A nanobody against a helix-and-loop surface of a MarR family regulator

The surface covered by the nanobody is formed from three helical segments and the loops beside two of them, and it mixes charged side chains with hydrophobic ones. It belongs to a DNA-binding transcriptional regulator of the MarR family, from Bacillota. Every structure and every judgment of binding here is computed, and none has been measured.

Target sequence: MQGLLQRFFSLHRPLLSKLNELLGEYNLSYSLWQVILYLKNNQPSSLVDIANYYDIEKPSITRRVHRLEEGLIVKTISGKDRREKIIELTEIGEELYKVCRERITELENNVVRDISENDQISTFETLTKIQKNITNEKEI

Starting nanobody: QVQLVESGGGLVQPGGRLRLSCAASGFTFSLATLQWYRQSPGTERELVAAIIIKLDKADYGDSVKGRFTISRDNAKTTVYLEMNSLKPEDTATYYCSAWDVEGKYWGRGTQVTVSS

Backbone model:
Amino acid sequence: MQGLLQRFFSLHRPLLSKLNELLGEYNLSYSLWQVILYLKNNQPSSLVDIANYYDIEKPSITRRVHRLEEGLIVKTISGKDRREKIIELTEIGEELYKVCRERITELENNVVRDISENDQISTFETLTKIQKNITNEKEI
Amino acid sequence: QVQLVESGGGLVQPGGRLRLSCAASGFTFSLATLQWYRQSPGTERELVAAIIIKLDKADYGDSVKGRFTISRDNAKTTVYLEMNSLKPEDTATYYCSAWDVEGKYWGRGTQVTVSS
Repeated sequence: MQGLLQRFFSLHRPLLSKLNELLGEYNLSYSLWQVILYLKNNQPSSLVDIANYYDIEKPSITRRVHRLEEGLIVKTISGKDRREKIIELTEIGEELYKVCRERITELENNVVRDISENDQISTFETLTKIQKNITNEKEI
Repeated sequence: QVQLVESGGGLVQPGGRLRLSCAASGFTFSLATLQWYRQSPGTERELVAAIIIKLDKADYGDSVKGRFTISRDNAKTTVYLEMNSLKPEDTATYYCSAWDVEGKYWGRGTQVTVSS
């Protein structure tokens, strides 16, 4: 499909801008939100797992986690294995996730207004398949 | 340019009360997380209480739950720590701290001494 990449990139900046504006009301950025979102779905987690999931350098994830710990949103859990730092959301972090999730869902609903439910489902499934093709690419 | 100024510390007998204040400026108060920490000589700084201003949600360290209350006055950009049923173990320098997406900021601290 010619022009597919241009279409994806043309959506990225305005969507990210709206997300940062929304998250800024809660003293967050999209980069901090990515950690919160990952933990909500995968906690307890190592920093390496988060870095691998987003394909982001571990030092960047480490910095984000440190800032969230300073804000009492994330905490380190003590375990027997001292090899890697293991983290999870605090009660404050869980509440912040809940509030921000509701606001993000409102944004998502507005973004897809006047688009049929069938097209929304088809788009979601298609994007998932495209993501798998990108991440499982052996030919390149 | 961030400024956090604590006041209200002092000497008090066991079982007494104190109210600490932290006047804040130089950041967007309504979006911040405001925190009280304390530190005794030879120990690490420990979290006492925190409030997320936007959510009006507070959290407390286990050793002070039920005795201390954090609150704020948005118009004065001031956070308070109401300390009741004070014990000698509460003797420490109390620090106000603010957290936002850009960084973490600290006040100079105010001394609280609980002694007979």

Residues are numbered sequentially along each chain, not by an antibody scheme. In the starting model, the nanobody's CDR1 reaches target residues Glu25 and Asn27, CDR2 lies over Tyr26, Ile92 and Glu95, and CDR3 meets the stretch from Arg67 to Ile73. Each candidate is made from, and compared with, the best design so far, called the baseline. Mutations always refer to the nanobody.

L55Y, in CDR2, ranks far worse than the starting design. Leu55 rests against the target's Tyr26, whereas with tyrosine in its place the nanobody cannot be positioned reliably. The rigid, polar-tipped ring may fit poorly here, though no dependable contacts remain to show it.

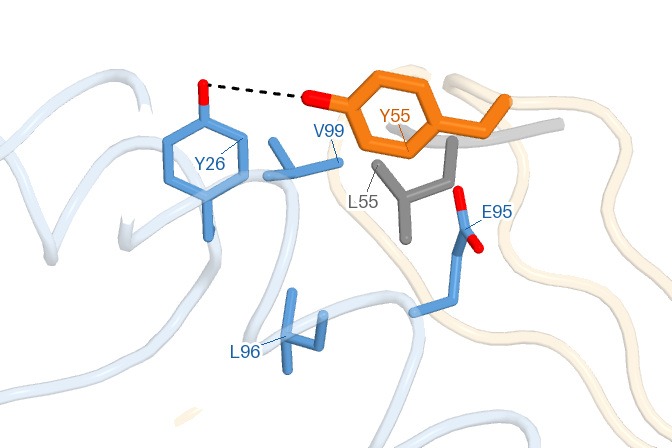
L55Y is shown near Tyr26, Glu95, Leu96 and Val99, with the old side chain in gray, the new one in orange and target residues in blue. Dashes in these pictures mark polar contacts in a single prediction; the text follows the consensus of the predictions, so the two can differ.

D59M/W99R is expected to be a much weaker binder, and it too yields no trustworthy complex. In the baseline, Asp59 of CDR2 touches target Ile92, while Trp99 of CDR3 lies against target Arg67, Glu70, Gly71 and Ile73 and hydrogen-bonds to the Arg67 backbone. Trading that broad ring for a positive charge near Arg67 is a plausible cause, but the two mutations cannot be separated.

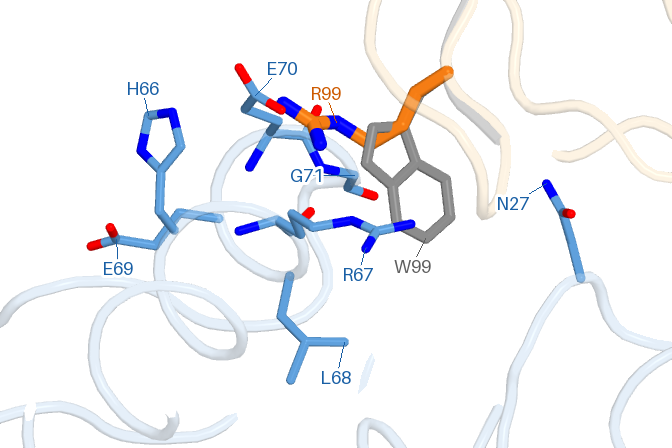
W99R is shown near target Asn27, Arg67, Glu70 and Gly71, with the variant laid onto the earlier design's pose.

With L31V/L55R, the candidate again ranks far worse. Leu31 of CDR1 contacts target Glu25 and hydrogen-bonds through its backbone to Asn27, and Leu55 contacts target Tyr26. Once the first is shortened and the second charged, the binding position becomes uncertain, and either change could be responsible.

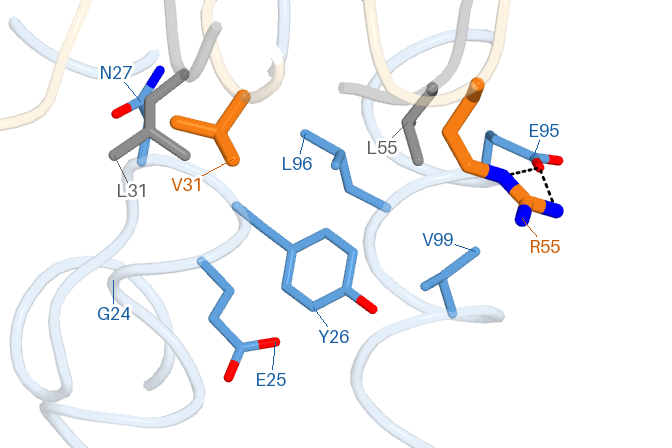
L31V/L55R is shown beside target Glu25, Tyr26, Asn27 and Val99.

W99F is predicted to bind far more weakly. Phenylalanine remains aromatic, but it is smaller than tryptophan and lacks the ring NH that can bond to the backbone of target Arg67. The model finds no reliable arrangement, which suggests that aromatic character alone is insufficient.

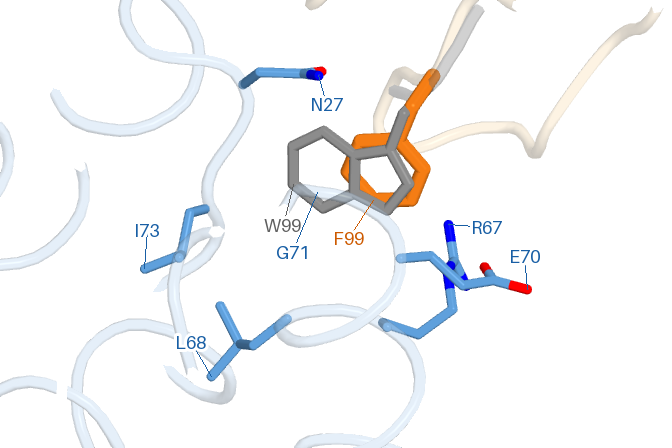
W99F is shown among target Arg67, Glu70, Gly71 and Ile73.

A32G/D100T ranks better and becomes the baseline. Ala32 in CDR1 and Asp100 in CDR3 each only graze target Asn27. Gly32 has no consistent contact, but Thr100 makes backbone hydrogen bonds to target Asn27 and Arg67. The nanobody's Lys54 also reaches Glu25, while Leu31 loses its bond to Asn27 and Lys57 its salt bridge to Glu95. Since the new bonds use the backbone, the pair may help by adjusting how the loops sit.

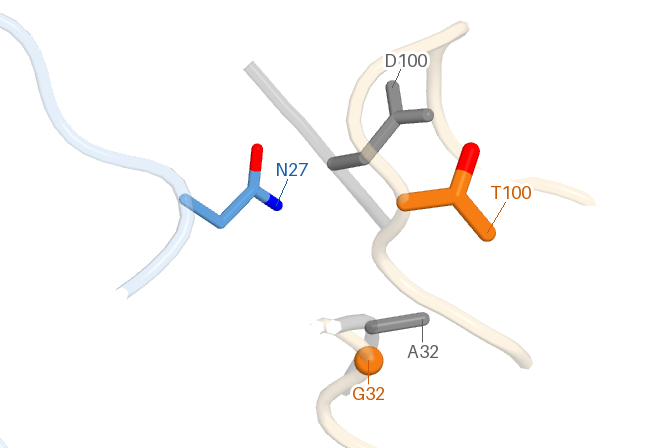
A32G/D100T is shown beside target Asn27.

L55I is expected to be a stronger binder and is carried forward. In the current baseline, Leu55 contacts only target Val99, whereas isoleucine meets Tyr26, Glu95, Leu96 and Val99. The two side chains are equal in size, so the gain probably reflects shape, with branching nearer the backbone suiting this largely hydrophobic patch.

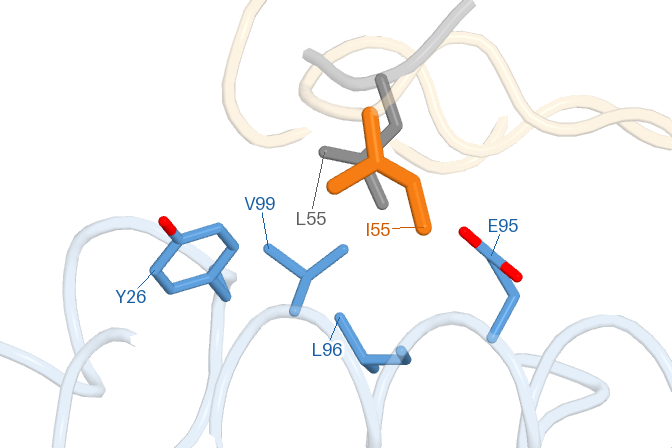
L55I is shown against target Tyr26, Glu95, Leu96 and Val99.

T100S ranks far worse. Serine keeps the backbone hydrogen bond to target Arg67, and the nanobody's Leu31 regains its bond to Asn27, so the contacts do not explain the decline. Threonine's methyl group may influence the conformation of CDR3.

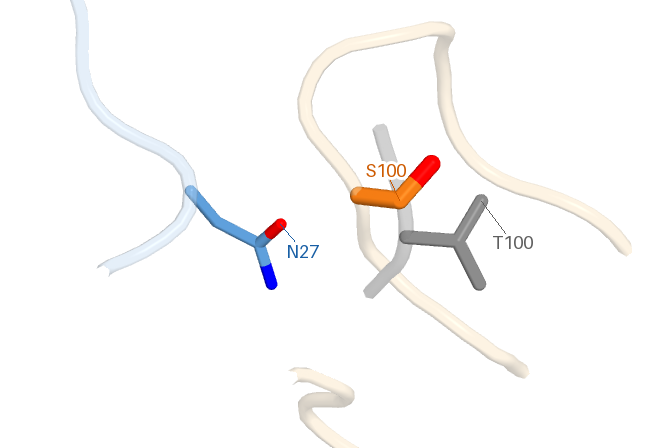
T100S is shown next to target Asn27.

For G103Y, also in CDR3, the expectation is a much weaker binder. Glycine and tyrosine alike only brush target Arg67, and the nanobody's Leu31 and Val101 actually gain backbone bonds to Asn27 and Arg67, respectively. The cost is not visible at the interface, and may arise because the loop needs glycine's backbone freedom.

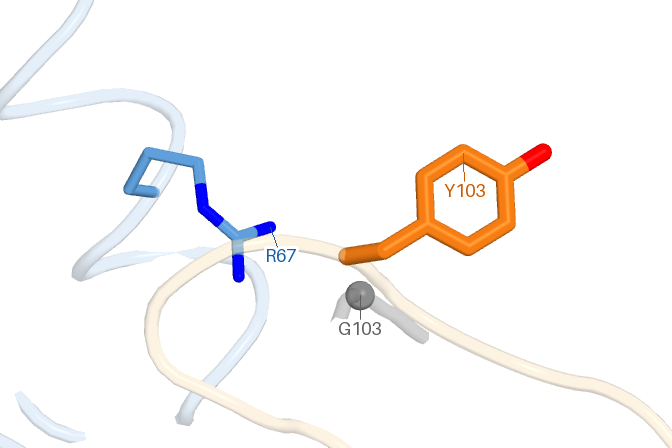
G103Y is shown next to target Arg67.

L31I/V101Q ranks better and replaces the baseline. Ile31 keeps the contact with target Glu25 and extends it to Asn27. In CDR3, where Val101 leans on Asn27, Gln101 makes backbone hydrogen bonds to both Asn27 and Arg67. The nanobody's Lys54 also forms a salt bridge with Glu25. This polar edge of the site appears better satisfied, although neither mutation can be credited alone.

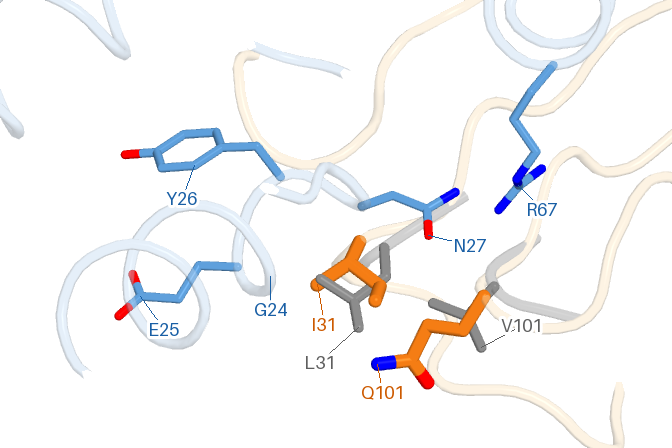
L31I/V101Q is shown with target Glu25, Tyr26, Asn27 and Arg67.

T33R/T100V is expected to be a far weaker binder. Thr33 of CDR1 scarcely reaches target Gly71, while arginine bonds to its backbone and contacts both it and Ile73. However, Val100 lacks the backbone bonds of Thr100 to Asn27 and Arg67, and the nanobody's Ile52 and Ile55 both leave Leu96. These losses seem to outweigh the gains, which include a backbone bond from Gly103 to target Arg67.

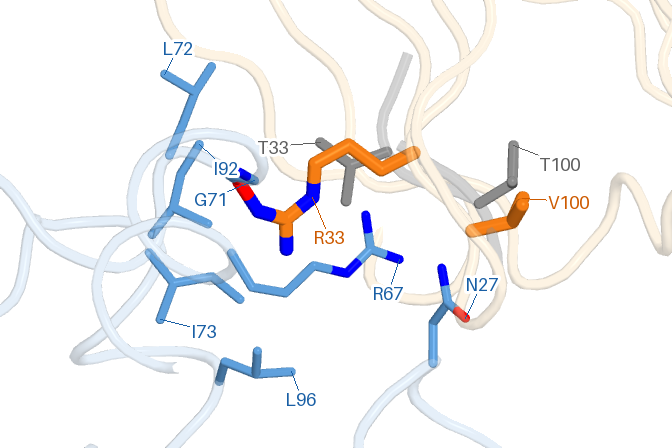
T33R/T100V is shown among target Asn27, Arg67, Gly71, Ile73 and Leu96.

Replacing both CDR2 lysines, in K54T/K57N, gives a candidate that ranks worse. Thr54 still touches target Tyr26 but cannot make the salt bridge to Glu25. Asn57 hardly reaches target Glu95, whereas Lys57 lies along both Glu95 and Ile92. The contacts with Leu96 and the Thr100 bond to Asn27 also disappear. Long, positive side chains probably suit this acidic rim better than short, neutral ones.

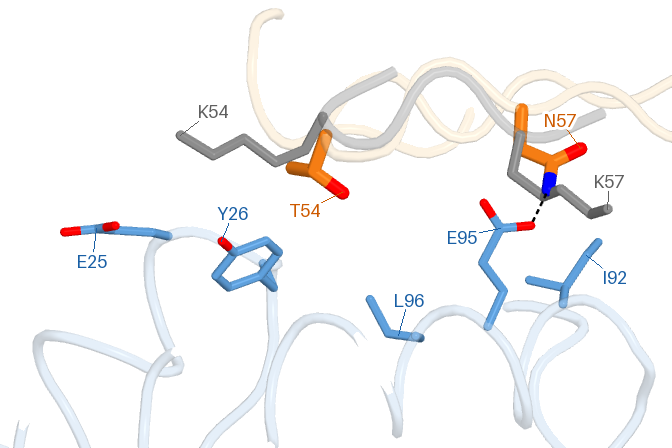
K54T/K57N is shown beside target Glu25, Tyr26, Ile92 and Glu95.

I52V/T100D ranks about the same, so the baseline stands. In CDR2, Val52 keeps target Ile92 but gives up Leu96, and Asp100 keeps the backbone bond to Arg67 but not the one to Asn27. New contacts from the nanobody's Ile31 and Gln101 to Asn27, and from Lys57 to Glu91, may compensate. The two mutations could each be neutral, or they could cancel.

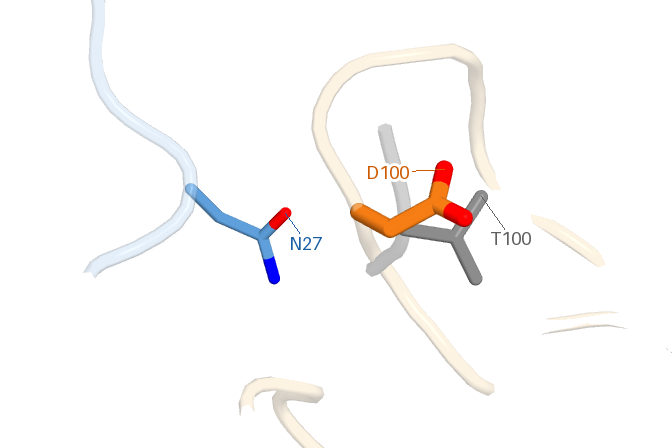
T100D is shown next to target Asn27.

I55F/T100W is predicted to be a weaker binder. Phe55 retains target Tyr26, Leu96 and Val99 but loses Glu95, and Trp100 forms neither of the backbone bonds of Thr100. The salt bridge from Lys54 to target Glu25 also breaks. Fresh contacts, including a hydrogen bond from the nanobody's Glu102 to target Ser29, suggest that the larger rings shift the interface without improving it.

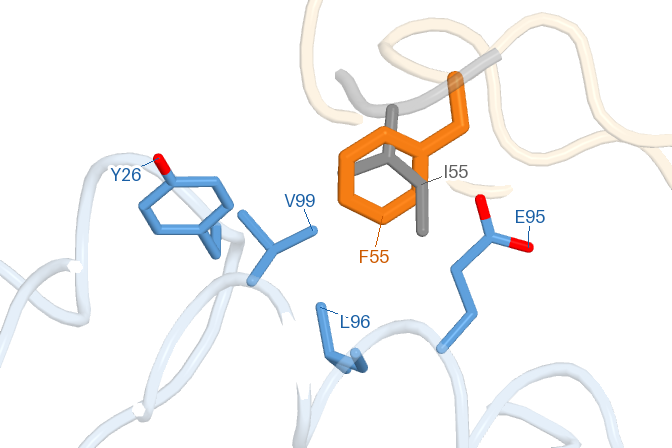
I55F is shown against target Tyr26, Glu95, Leu96 and Val99.

I31P/T100S ranks far worse. Pro31 loses target Glu25 and only skims Asn27, while Ser100 makes no backbone bond to Asn27 or Arg67. The nanobody's Ser30 picks up a bond to Asn27, but Ile55 loses Leu96 and Lys57 loses Ile92. Proline may distort CDR1, yet serine was already costly by itself in an earlier baseline.

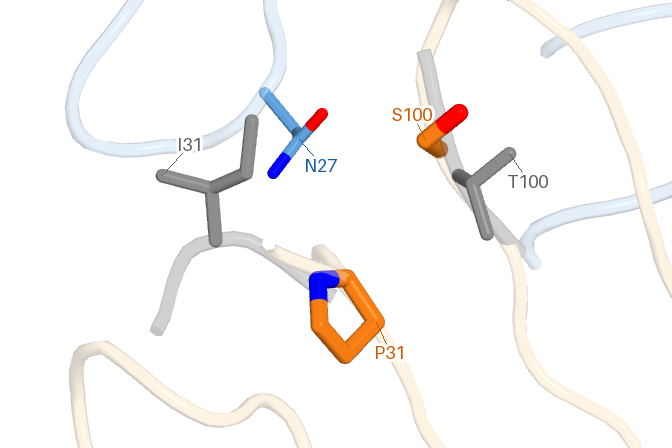
I31P/T100S is shown near target Asn27, with the old binder laid onto the new pose.

With W99Y, weaker binding is expected. Tyrosine preserves the hydrogen bond to the backbone of target Arg67 and the contacts with Arg67, Glu70 and Gly71, but misses Asn27 and Ile73, which tryptophan reaches. The nanobody's Ile52 also loses Leu96. Together with the phenylalanine result, from a different baseline, this suggests that the position benefits from both a hydrogen-bond donor and a broad ring.

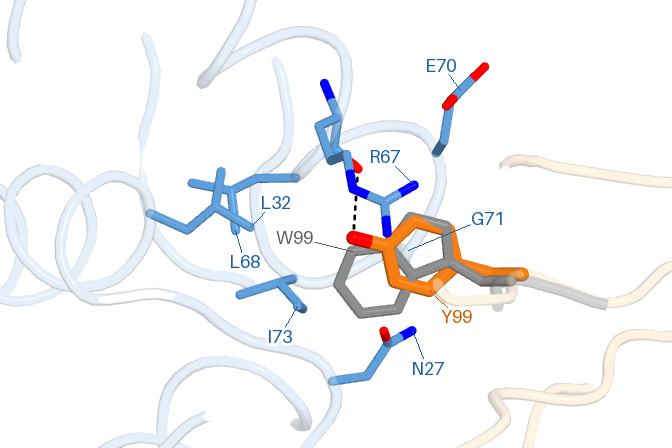
W99Y is shown among target Asn27, Arg67, Glu70, Gly71 and Ile73.

The K54Q/I55V candidate ranks much worse. Gln54 stays against target Tyr26 and bonds to its backbone, but forfeits the Glu25 salt bridge. Val55 keeps target Glu95 and Leu96 while losing Tyr26 and Val99, and both Ile31 and Thr100 loosen their hold on target Asn27. The missing charge and the smaller hydrophobic side chain may both contribute.

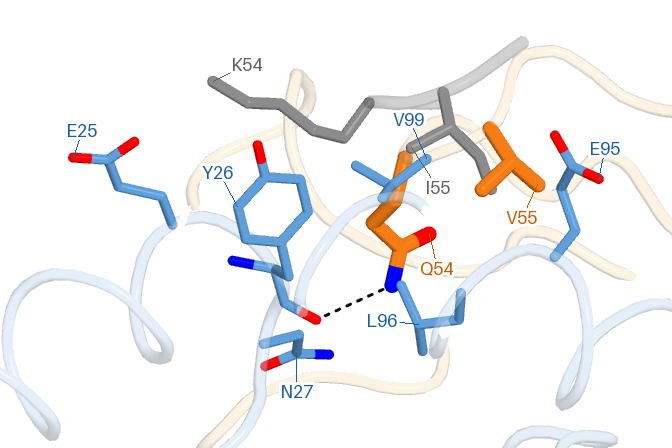
K54Q/I55V is shown with target Glu25, Tyr26, Glu95, Leu96 and Val99.

I52V alone is expected to be a stronger binder, and it becomes the baseline. Valine keeps target Ile92 and loses Leu96 without adding a contact, so the contacts leave the improvement unexplained. The comparison with I52V/T100D does imply that aspartate at position 100 offsets the benefit of valine.

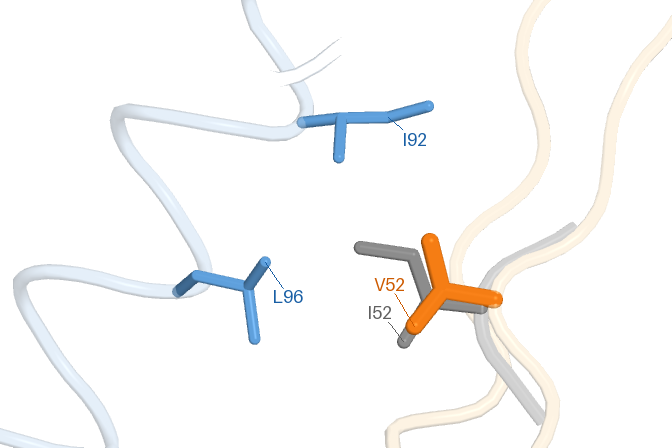
I52V is shown beside target Ile92 and Leu96.

T33Y leaves the ranking essentially unchanged and is not kept. Where threonine only grazes target Gly71, tyrosine bonds to the Tyr26 backbone and contacts Asn27, Ile73 and Leu96. Among other shifts, the nanobody's Gln101 gains a bond to the Leu28 backbone, but Gln35 loses its bond to Glu70, and Lys54 and Trp99 lose close contact with Glu25 and Asn27, respectively. The ring seems to exchange one set of interactions for another.

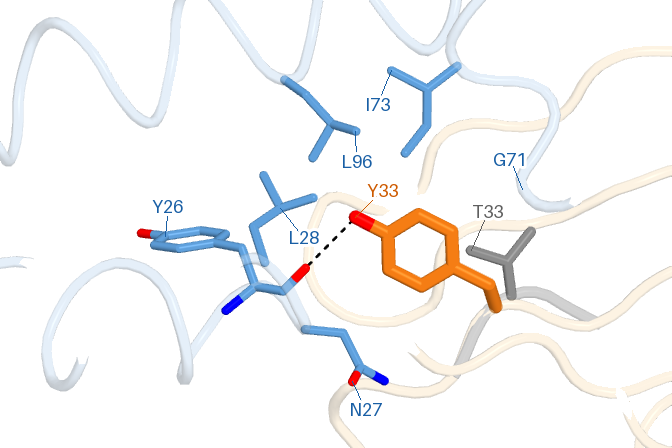
T33Y is shown among target Tyr26, Asn27, Ile73 and Leu96.

The best design overall carries L31I/A32G/I52V/L55I/D100T/V101Q. It ranks far better than the starting nanobody, and its interface is predicted with confidence.

Final nanobody: QVQLVESGGGLVQPGGRLRLSCAASGFTFSIGTLQWYRQSPGTERELVAAIVIKIDKADYGDSVKGRFTISRDNAKTTVYLEMNSLKPEDTATYYCSAWTQEGKYWGRGTQVTVSS

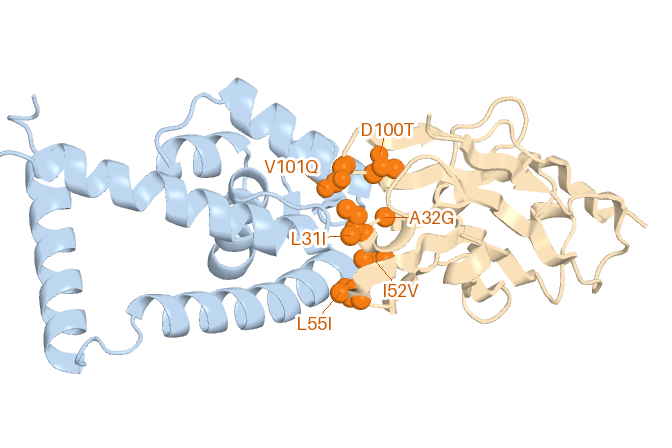
The final complex is shown with the target in pale blue, the nanobody in pale orange and the side chains that differ from the start as orange spheres.

The predictions favor a binder with two well-fitted hydrophobic anchors. One is tryptophan at position 99, spanning the target from Asn27 to Ile73 and donating a hydrogen bond to the Arg67 backbone. The other is isoleucine at position 55, set against target Tyr26, Glu95, Leu96 and Val99, with the smaller Val52 nearby on Ile92. Around these, the favored design uses Thr100 and Gln101 for backbone bonds in the region of target Asn27 and Arg67, Ile31 against Glu25 and Asn27, and Lys54 and Lys57 along the acidic rim, although several of these preferences rest on paired mutations. The nanobody's Gln35 and Lys104 bond to the Glu70 backbone and framework Leu47 meets Leu72, but these positions are untested.

The predictions disfavor smaller aromatic rings at position 99, tyrosine at 55, serine at 100 and tyrosine in place of Gly103. Less certainly, they argue against other changes of size or charge at 55 and against neutralizing the CDR2 lysines. Added contacts from a large side chain at position 33 bring no predicted gain, so the surface appears to reward a close fit that preserves the existing interactions.